# Side-chain substitutions in a minibinder against an Alteromonadaceae lipoprotein

The site on this Alteromonadaceae lipoprotein is a largely helical surface where acids, lysines and glutamines lie among small and aliphatic residues. A binder must cover the nonpolar patches while compensating the neighbouring polar groups for the water they lose. All structures and binding outcomes here are predictions from a modelled interface, not measurements.

Target sequence: MNKKLLITAVLTSAFLMACSKPNPIHEAMESMGDTYKSLKQAETVADKQQLIAQLEEHVLFAKQQKVKAEDQANYDEGMEKLLGEIQAIKLALSQGNIENIKPQLKALHDIEEEYHELLGVEEH

Starting binder, 92 residues: MEEYLEEFRRRKERYLEERGLLFPGDEELRRKVDEVSERYARIFMRRLERVARVASPGAREGLEEVFEEILEDMERSFRRQIERIEEEHERQ

The two are predicted to dock like this:
Amino acid sequence: MNKKLLITAVLTSAFLMACSKPNPIHEAMESMGDTYKSLKQAETVADKQQLIAQLEEHVLFAKQQKVKAEDQANYDEGMEKLLGEIQAIKLALSQGNIENIKPQLKALHDIEEEYHELLGVEEH
Amino acid sequence: MEEYLEEFRRRKERYLEERGLLFPGDEELRRKVDEVSERYARIFMRRLERVARVASPGAREGLEEVFEEILEDMERSFRRQIERIEEEHERQ
Repeated sequence: MNKKLLITAVLTSAFLMACSKPNPIHEAMESMGDTYKSLKQAETVADKQQLIAQLEEHVLFAKQQKVKAEDQANYDEGMEKLLGEIQAIKLALSQGNIENIKPQLKALHDIEEEYHELLGVEEH
Repeated sequence: MEEYLEEFRRRKERYLEERGLLFPGDEELRRKVDEVSERYARIFMRRLERVARVASPGAREGLEEVFEEILEDMERSFRRQIERIEEEHERQ
């Protein structure tokens, strides 16, 4: 199972990487997802602070990217929504308040999932 | 919060003036610039509101630091969008 899925995904991705420029949006989305998972698992305020700063950097990088003209307004608004929740988390953590961020973590996940679907359409 | 909304408006206007876009003669260009300016004002307001919603009474000083970060980020984003509009218009 796992190897069949990897082979299919690798062949598709390898053709894109070998024939064209790197896909910065795909890289940013993967980095955001990885960082989000680490953020949920982190147990201390300090660890969460480091990870939320990394997440912010990935979203800021993603915000600079171009997508299809018809999707650009939605993409830009999604990135701004992510930054809004990220900066709310940064503020709550600066107050030592690790429990107050659960709604914002859910919101980050929901926003990221919404835009993952949009980007899946874009890659066609 | 009002003072930050007004400052963002002023920064947008200063940049548009710098680019010669405060009162463009081309109607299509004017509409695109106005649309982006209004859209970014709404996005900025929403970002400020999200952060303010989680601020406790003891976090008011940290709140202003975050507002300043948002202001700087939104100004950079606005400038980028205006540059895209100019590039697209010049290709026509």

The binder faces the site with its second and third helices and the loop between them. Each candidate is made from, and compared with, the working design, the best so far. Residues belong to the binder unless identified as the target's.

## Isoleucine in place of Asp73

With isoleucine in place of Asp73, predicted affinity is lower. The aspartate, on helix 3, forms a salt bridge with target Lys63, although it also lies near the like-charged target Glu80. The candidate has no reliable modelled pose, so its contacts are unknown, but a hydrocarbon plausibly suits these charged surroundings poorly. Asp73 stays.

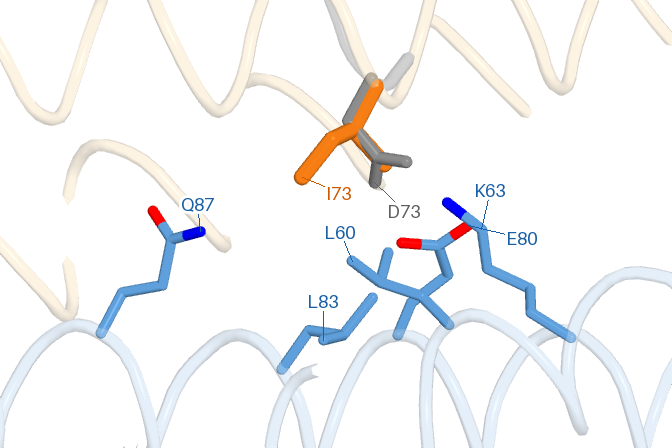
Isoleucine (new, orange) in place of Asp73 (old, gray), laid onto the earlier pose near target Lys63 and Glu80 (blue). The close-ups each come from a single predicted structure, whose polar contacts are dashed; the text goes by what most predictions agree on, which may be fewer bonds.

## Alanine in place of Gly62

Alanine in place of Gly62 is expected to give a stronger binder. Glycine only grazes target Leu91, and alanine grazes both that residue and target Ser94. Such light contact explains little, and the benefit may instead come from alanine stabilizing helix 3. This candidate becomes the working design.

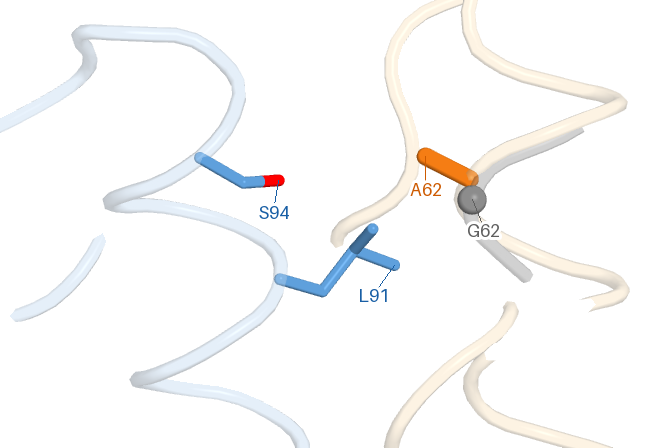
Alanine in place of Gly62, with target Leu91 and Ser94.

## Isoleucine in place of Leu63

The candidate with isoleucine in place of Leu63 underperforms in silico. Either side chain only brushes target Leu91, and packing is gained elsewhere, so the contacts do not explain the decline. A β-branched residue may fit helix 3 less well. Leucine is retained.

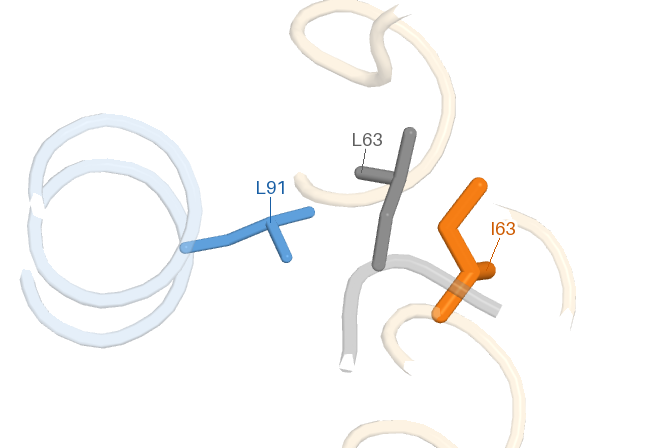
Isoleucine in place of Leu63, with target Leu91.

## Threonine in place of Arg50

Predicted affinity is much higher with threonine in place of Arg50. The arginine, on helix 2, rests against target Gly84 and pairs with target Glu85, whereas threonine simply packs against Glu85. Ile43 and Arg46 gain packing on target Glu77 and Lys81, respectively. A compact residue may let the helices settle together, outweighing the lost salt bridge. The working design now carries Ala62 and Thr50.

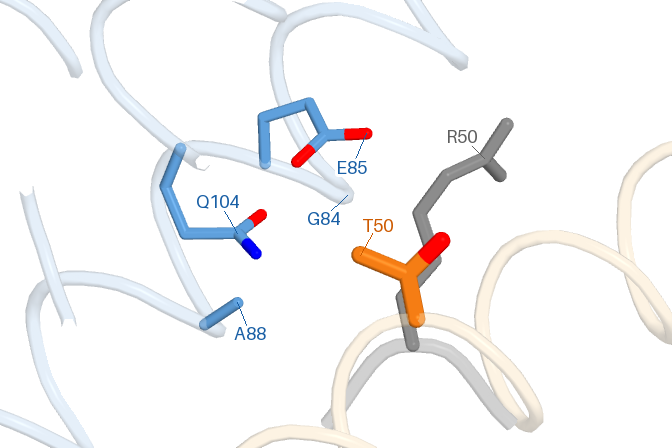
Threonine in place of Arg50, with target Gly84 and Glu85.

## Valine in place of Arg39

Valine in place of Arg39 is expected to make a much weaker binder. The arginine reaches from helix 2 to form a salt bridge with target Glu77, which the short, neutral valine hardly reaches. Arg42 takes up pairing with that glutamate, apparently without making good the loss. Arg39 stays.

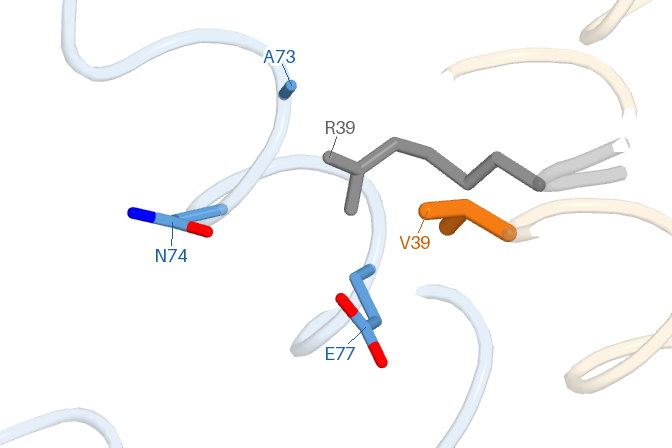
Valine in place of Arg39, with target Ala73, Asn74 and Glu77.

## Valine in place of Arg39, tyrosine in place of Ile43, leucine in place of Thr50

Together, valine in place of Arg39, tyrosine in place of Ile43 and leucine in place of Thr50 lower predicted affinity. The salt bridge from position 39 disappears, tyrosine covers target Glu77 and Glu80 as isoleucine does, and leucine contacts target Gly84 as well as Glu85. The decline is smaller than with valine alone, suggesting compensation that cannot be assigned to either companion. None is adopted.

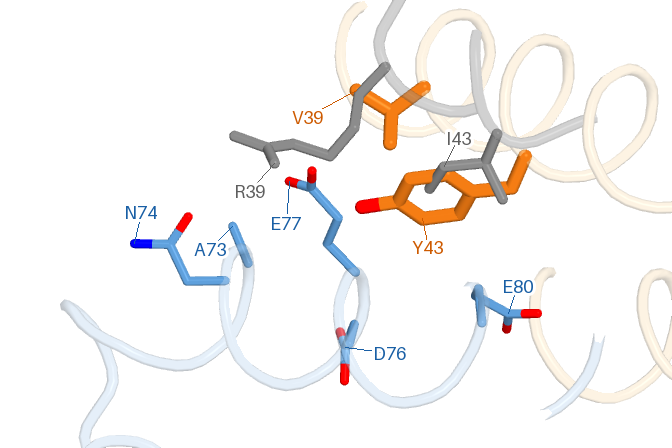
Tyrosine in place of Ile43 and valine in place of Arg39, with target Asp76, Glu77 and Glu80.

## Leucine in place of Arg39, histidine in place of Arg47, tyrosine in place of Ser56

A candidate with leucine in place of Arg39, histidine in place of Arg47 and tyrosine in place of Ser56 underperforms by a wide margin in silico. In the working design, the arginines pair with target Glu77 and Glu80, and Ser56 in the loop hydrogen-bonds to target Gln95. Disturbing these polar anchors together may be too costly, but no dependable pose emerges and their effects cannot be separated. The candidate is set aside.

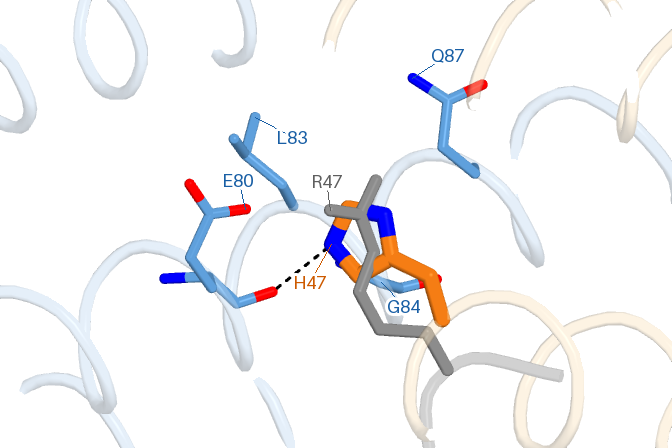
Histidine in place of Arg47, with target Glu80, Leu83, Gly84 and Gln87.

## Methionine in place of Arg47

With methionine in place of Arg47, predicted affinity is far lower. Despite lying near target Lys63, this helix 2 arginine forms a salt bridge with target Glu80 and a hydrogen bond with target Gln87. Methionine offers only packing on target Leu83 and Gly84, and Ser77 loses its hydrogen bond to target Lys63. Length alone seems a poor replacement for the guanidinium group, and Arg47 stays.

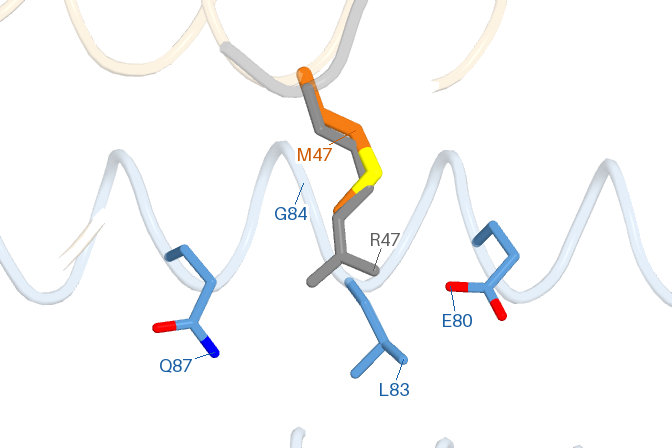
Methionine in place of Arg47, with target Glu80, Leu83, Gly84 and Gln87.

## Leucine in place of Arg39, histidine in place of Tyr40, methionine in place of Gln81

A weaker binder is expected from leucine in place of Arg39, histidine in place of Tyr40 and methionine in place of Gln81. Leucine packs on target Ala73 and Glu77 without pairing charges, and histidine loses tyrosine's faint contact with target Asp76 and Glu80. Methionine cannot keep glutamine's hydrogen bond to target Asp76. The combination probably leaves this acidic patch short of partners, and it is not adopted.

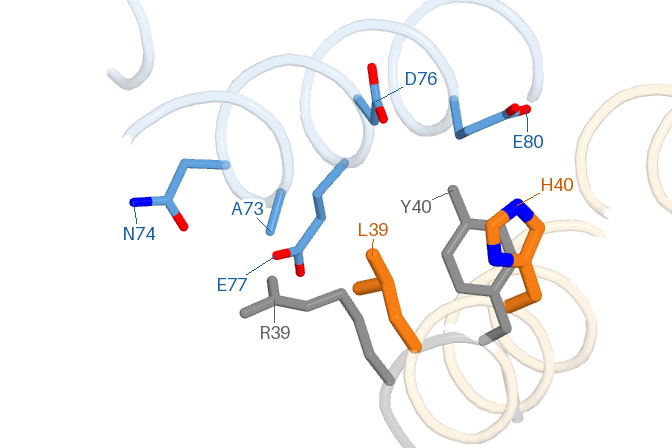
Leucine in place of Arg39 and histidine in place of Tyr40, with target Ala73, Asp76, Glu77 and Glu80.

## Lysine in place of Arg84

Lysine in place of Arg84 underperforms in silico. It keeps the salt bridge from helix 3 to target Asp76 but loses arginine's packing on target Gln72, while Arg39 loses its pairing with target Glu77. Conserving charge is apparently not enough to preserve the surrounding network. The working design is unchanged.

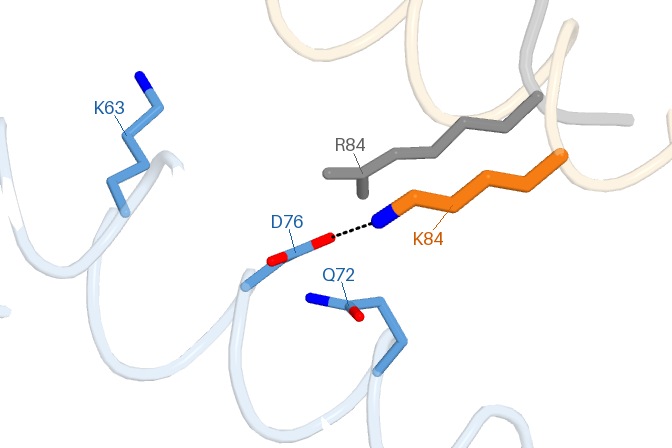
Lysine in place of Arg84, with target Gln72 and Asp76.

## Arginine in place of Ile43, serine in place of Arg47, histidine in place of Val66

Predicted affinity is much lower with arginine in place of Ile43, serine in place of Arg47 and histidine in place of Val66. Ile43 and Arg47 both engage target Glu80 in the working design, whereas Val66 has no lasting target contact. The candidate cannot be placed with confidence. Losing Arg47 probably contributes, given the methionine result, but no single cause is established. All three are dropped.

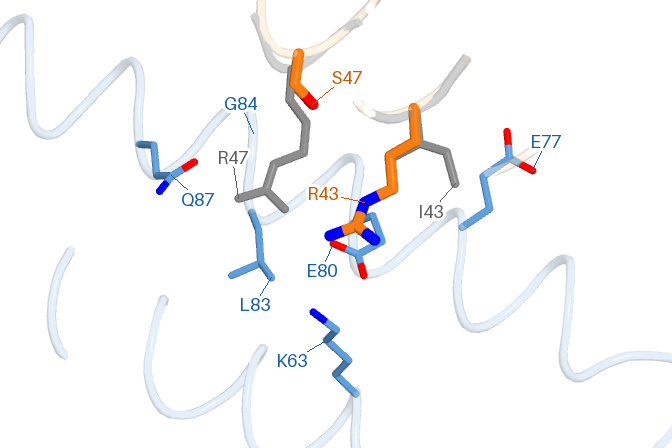
Arginine in place of Ile43 and serine in place of Arg47, laid onto the earlier pose near target Glu77, Glu80 and Gln87.

## Phenylalanine in place of Val54

Phenylalanine in place of Val54 is expected to yield a far weaker binder. Valine, late in helix 2, sits against target Ala88 and Leu91, but the ring contacts target Gln104 instead. It is probably too bulky for this small hydrophobic patch. Val54 remains.

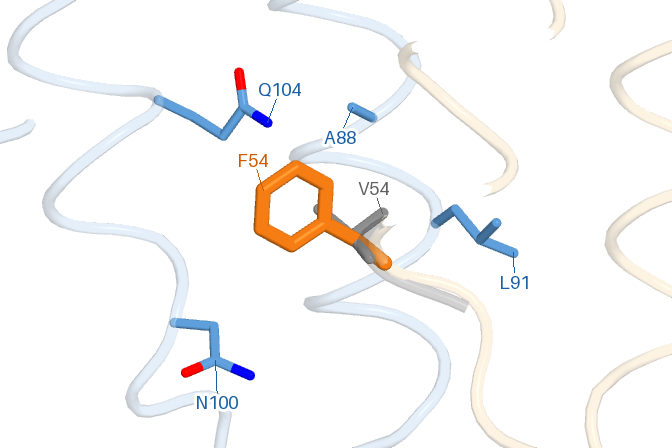
Phenylalanine in place of Val54, with target Ala88, Leu91 and Gln104.

## Methionine in place of Arg39

The candidate with methionine in place of Arg39 has lower predicted affinity. It trades the salt bridge to target Glu77 for packing on that residue and target Ala73. The penalty is milder than with valine alone, suggesting that reach recovers part of what is lost with the charge. Arginine is kept.

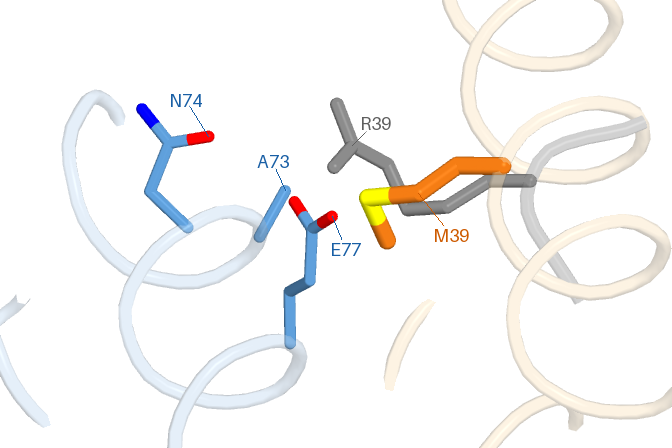
Methionine in place of Arg39, with target Ala73 and Glu77.

## Arginine in place of Ile43

On its own, arginine in place of Ile43 underperforms heavily in silico. Isoleucine packs on target Glu77 and Glu80, whereas arginine lies against target Asp76 without forming a salt bridge. Arg39 loses its pairing with target Glu77, and Gln81 its hydrogen bond to target Asp76. Even among acids, this position seems to need packing more than another charge. Ile43 stays.

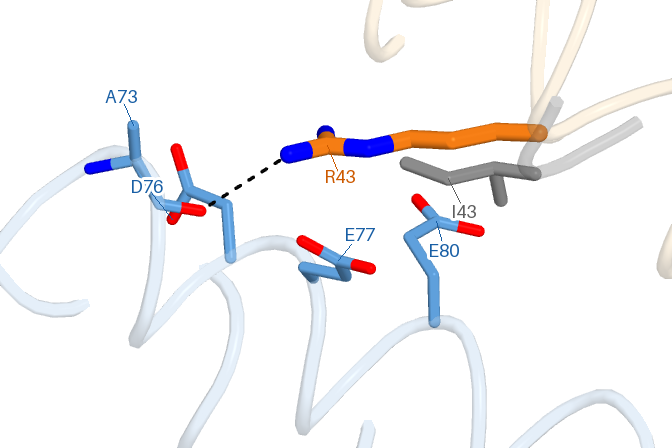
Arginine in place of Ile43, with target Asp76, Glu77 and Glu80.

## Glutamine in place of Asp73

Glutamine in place of Asp73 leaves predicted affinity essentially unchanged. The salt bridge to target Lys63 goes, but so does the like-charge approach to target Glu80, and the amide hydrogen-bonds to target Gln87. These effects may cancel. Together with the isoleucine result, this suggests that polarity matters more here than charge. The working design keeps aspartate.

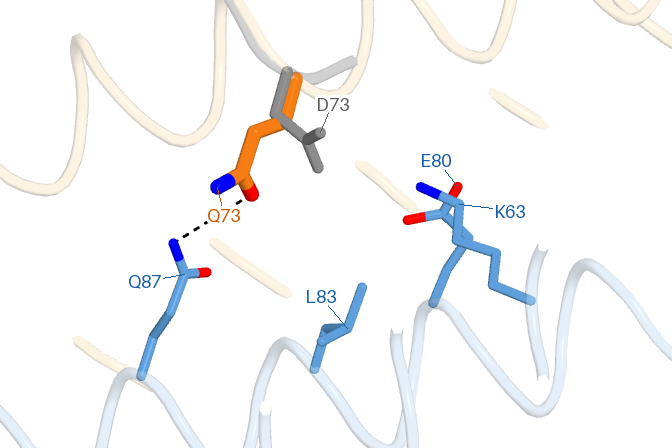
Glutamine in place of Asp73, with target Lys63, Glu80 and Gln87.

## Methionine in place of Val66, arginine in place of Gln81, glutamine in place of Arg84

With methionine in place of Val66, arginine in place of Gln81 and glutamine in place of Arg84, the candidate outperforms the working design in silico. Methionine reaches target Gln87 and Leu91, where valine makes no steady contact. Arg81 replaces glutamine's hydrogen bond to target Asp76 with a salt bridge and packs on target Gln72, taking over the roles of Arg84. It also hydrogen-bonds to the backbone of target Lys63 and Gln65, while Gln84 rests on target Lys66.

On helix 2, Arg39 switches from target Glu77 to Asp76, Tyr40 hydrogen-bonds to that aspartate, and Arg42 pairs with Glu77. The gain could arise from the added packing, the rearranged polar network or both. All three substitutions are carried forward.

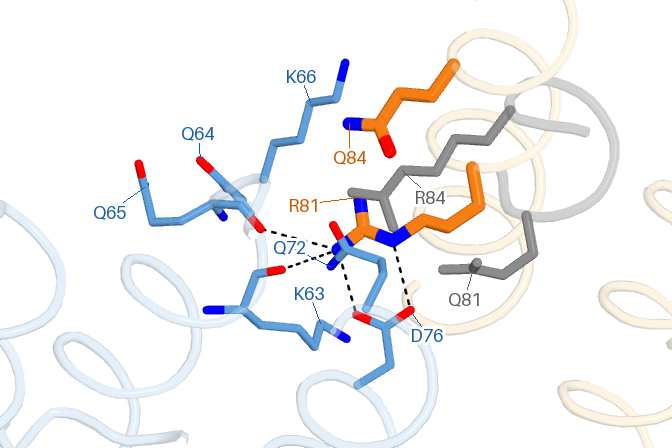
Arginine in place of Gln81 and glutamine in place of Arg84, with target Lys63, Gln65, Lys66, Gln72 and Asp76.

## The final design

The best design overall carries Thr50, Ala62, Met66, Arg81 and Gln84. It has a confidently modelled interface and is expected to be a much stronger binder than the starting design.

Final sequence: MEEYLEEFRRRKERYLEERGLLFPGDEELRRKVDEVSERYARIFMRRLETVARVASPGAREALEEMFEEILEDMERSFRRRIEQIEEEHERQ

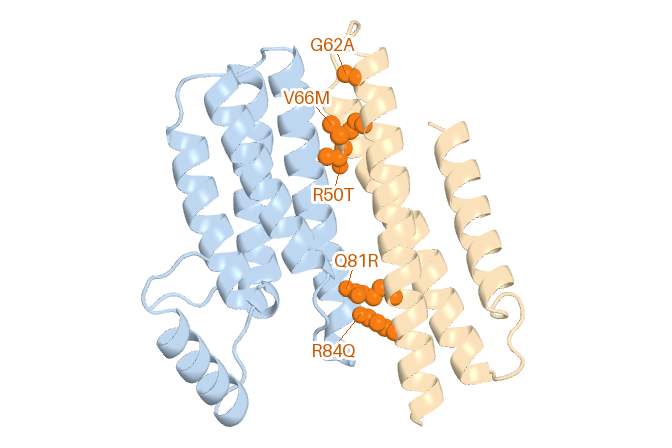
The final complex, with the target in pale blue, the binder in pale orange and side chains that differ from the start as orange spheres.

## What the predictions favor

The predictions favor arginines facing the target's acidic stretch of Asp76, Glu77 and Glu80, particularly at binder positions 39 and 47. Arginine also fits at 81, with support only in combination with Met66 and Gln84. Position 43 favors uncharged packing, and 73 a polar side chain, either aspartate or glutamine.

Along target Gly84 to Leu91, compact residues are favored: threonine at binder position 50 and valine at 54. Nearby, Met66 adds modelled packing and Ser56 hydrogen-bonds to target Gln95, though neither is tested alone. At the interface edge, alanine is preferred to glycine at 62, and leucine to isoleucine at 63.

The predictions disfavor hydrophobic replacements at binder positions 39, 47 and 73, arginine at 43 or 50, lysine for arginine at 84, and a bulky ring at 54.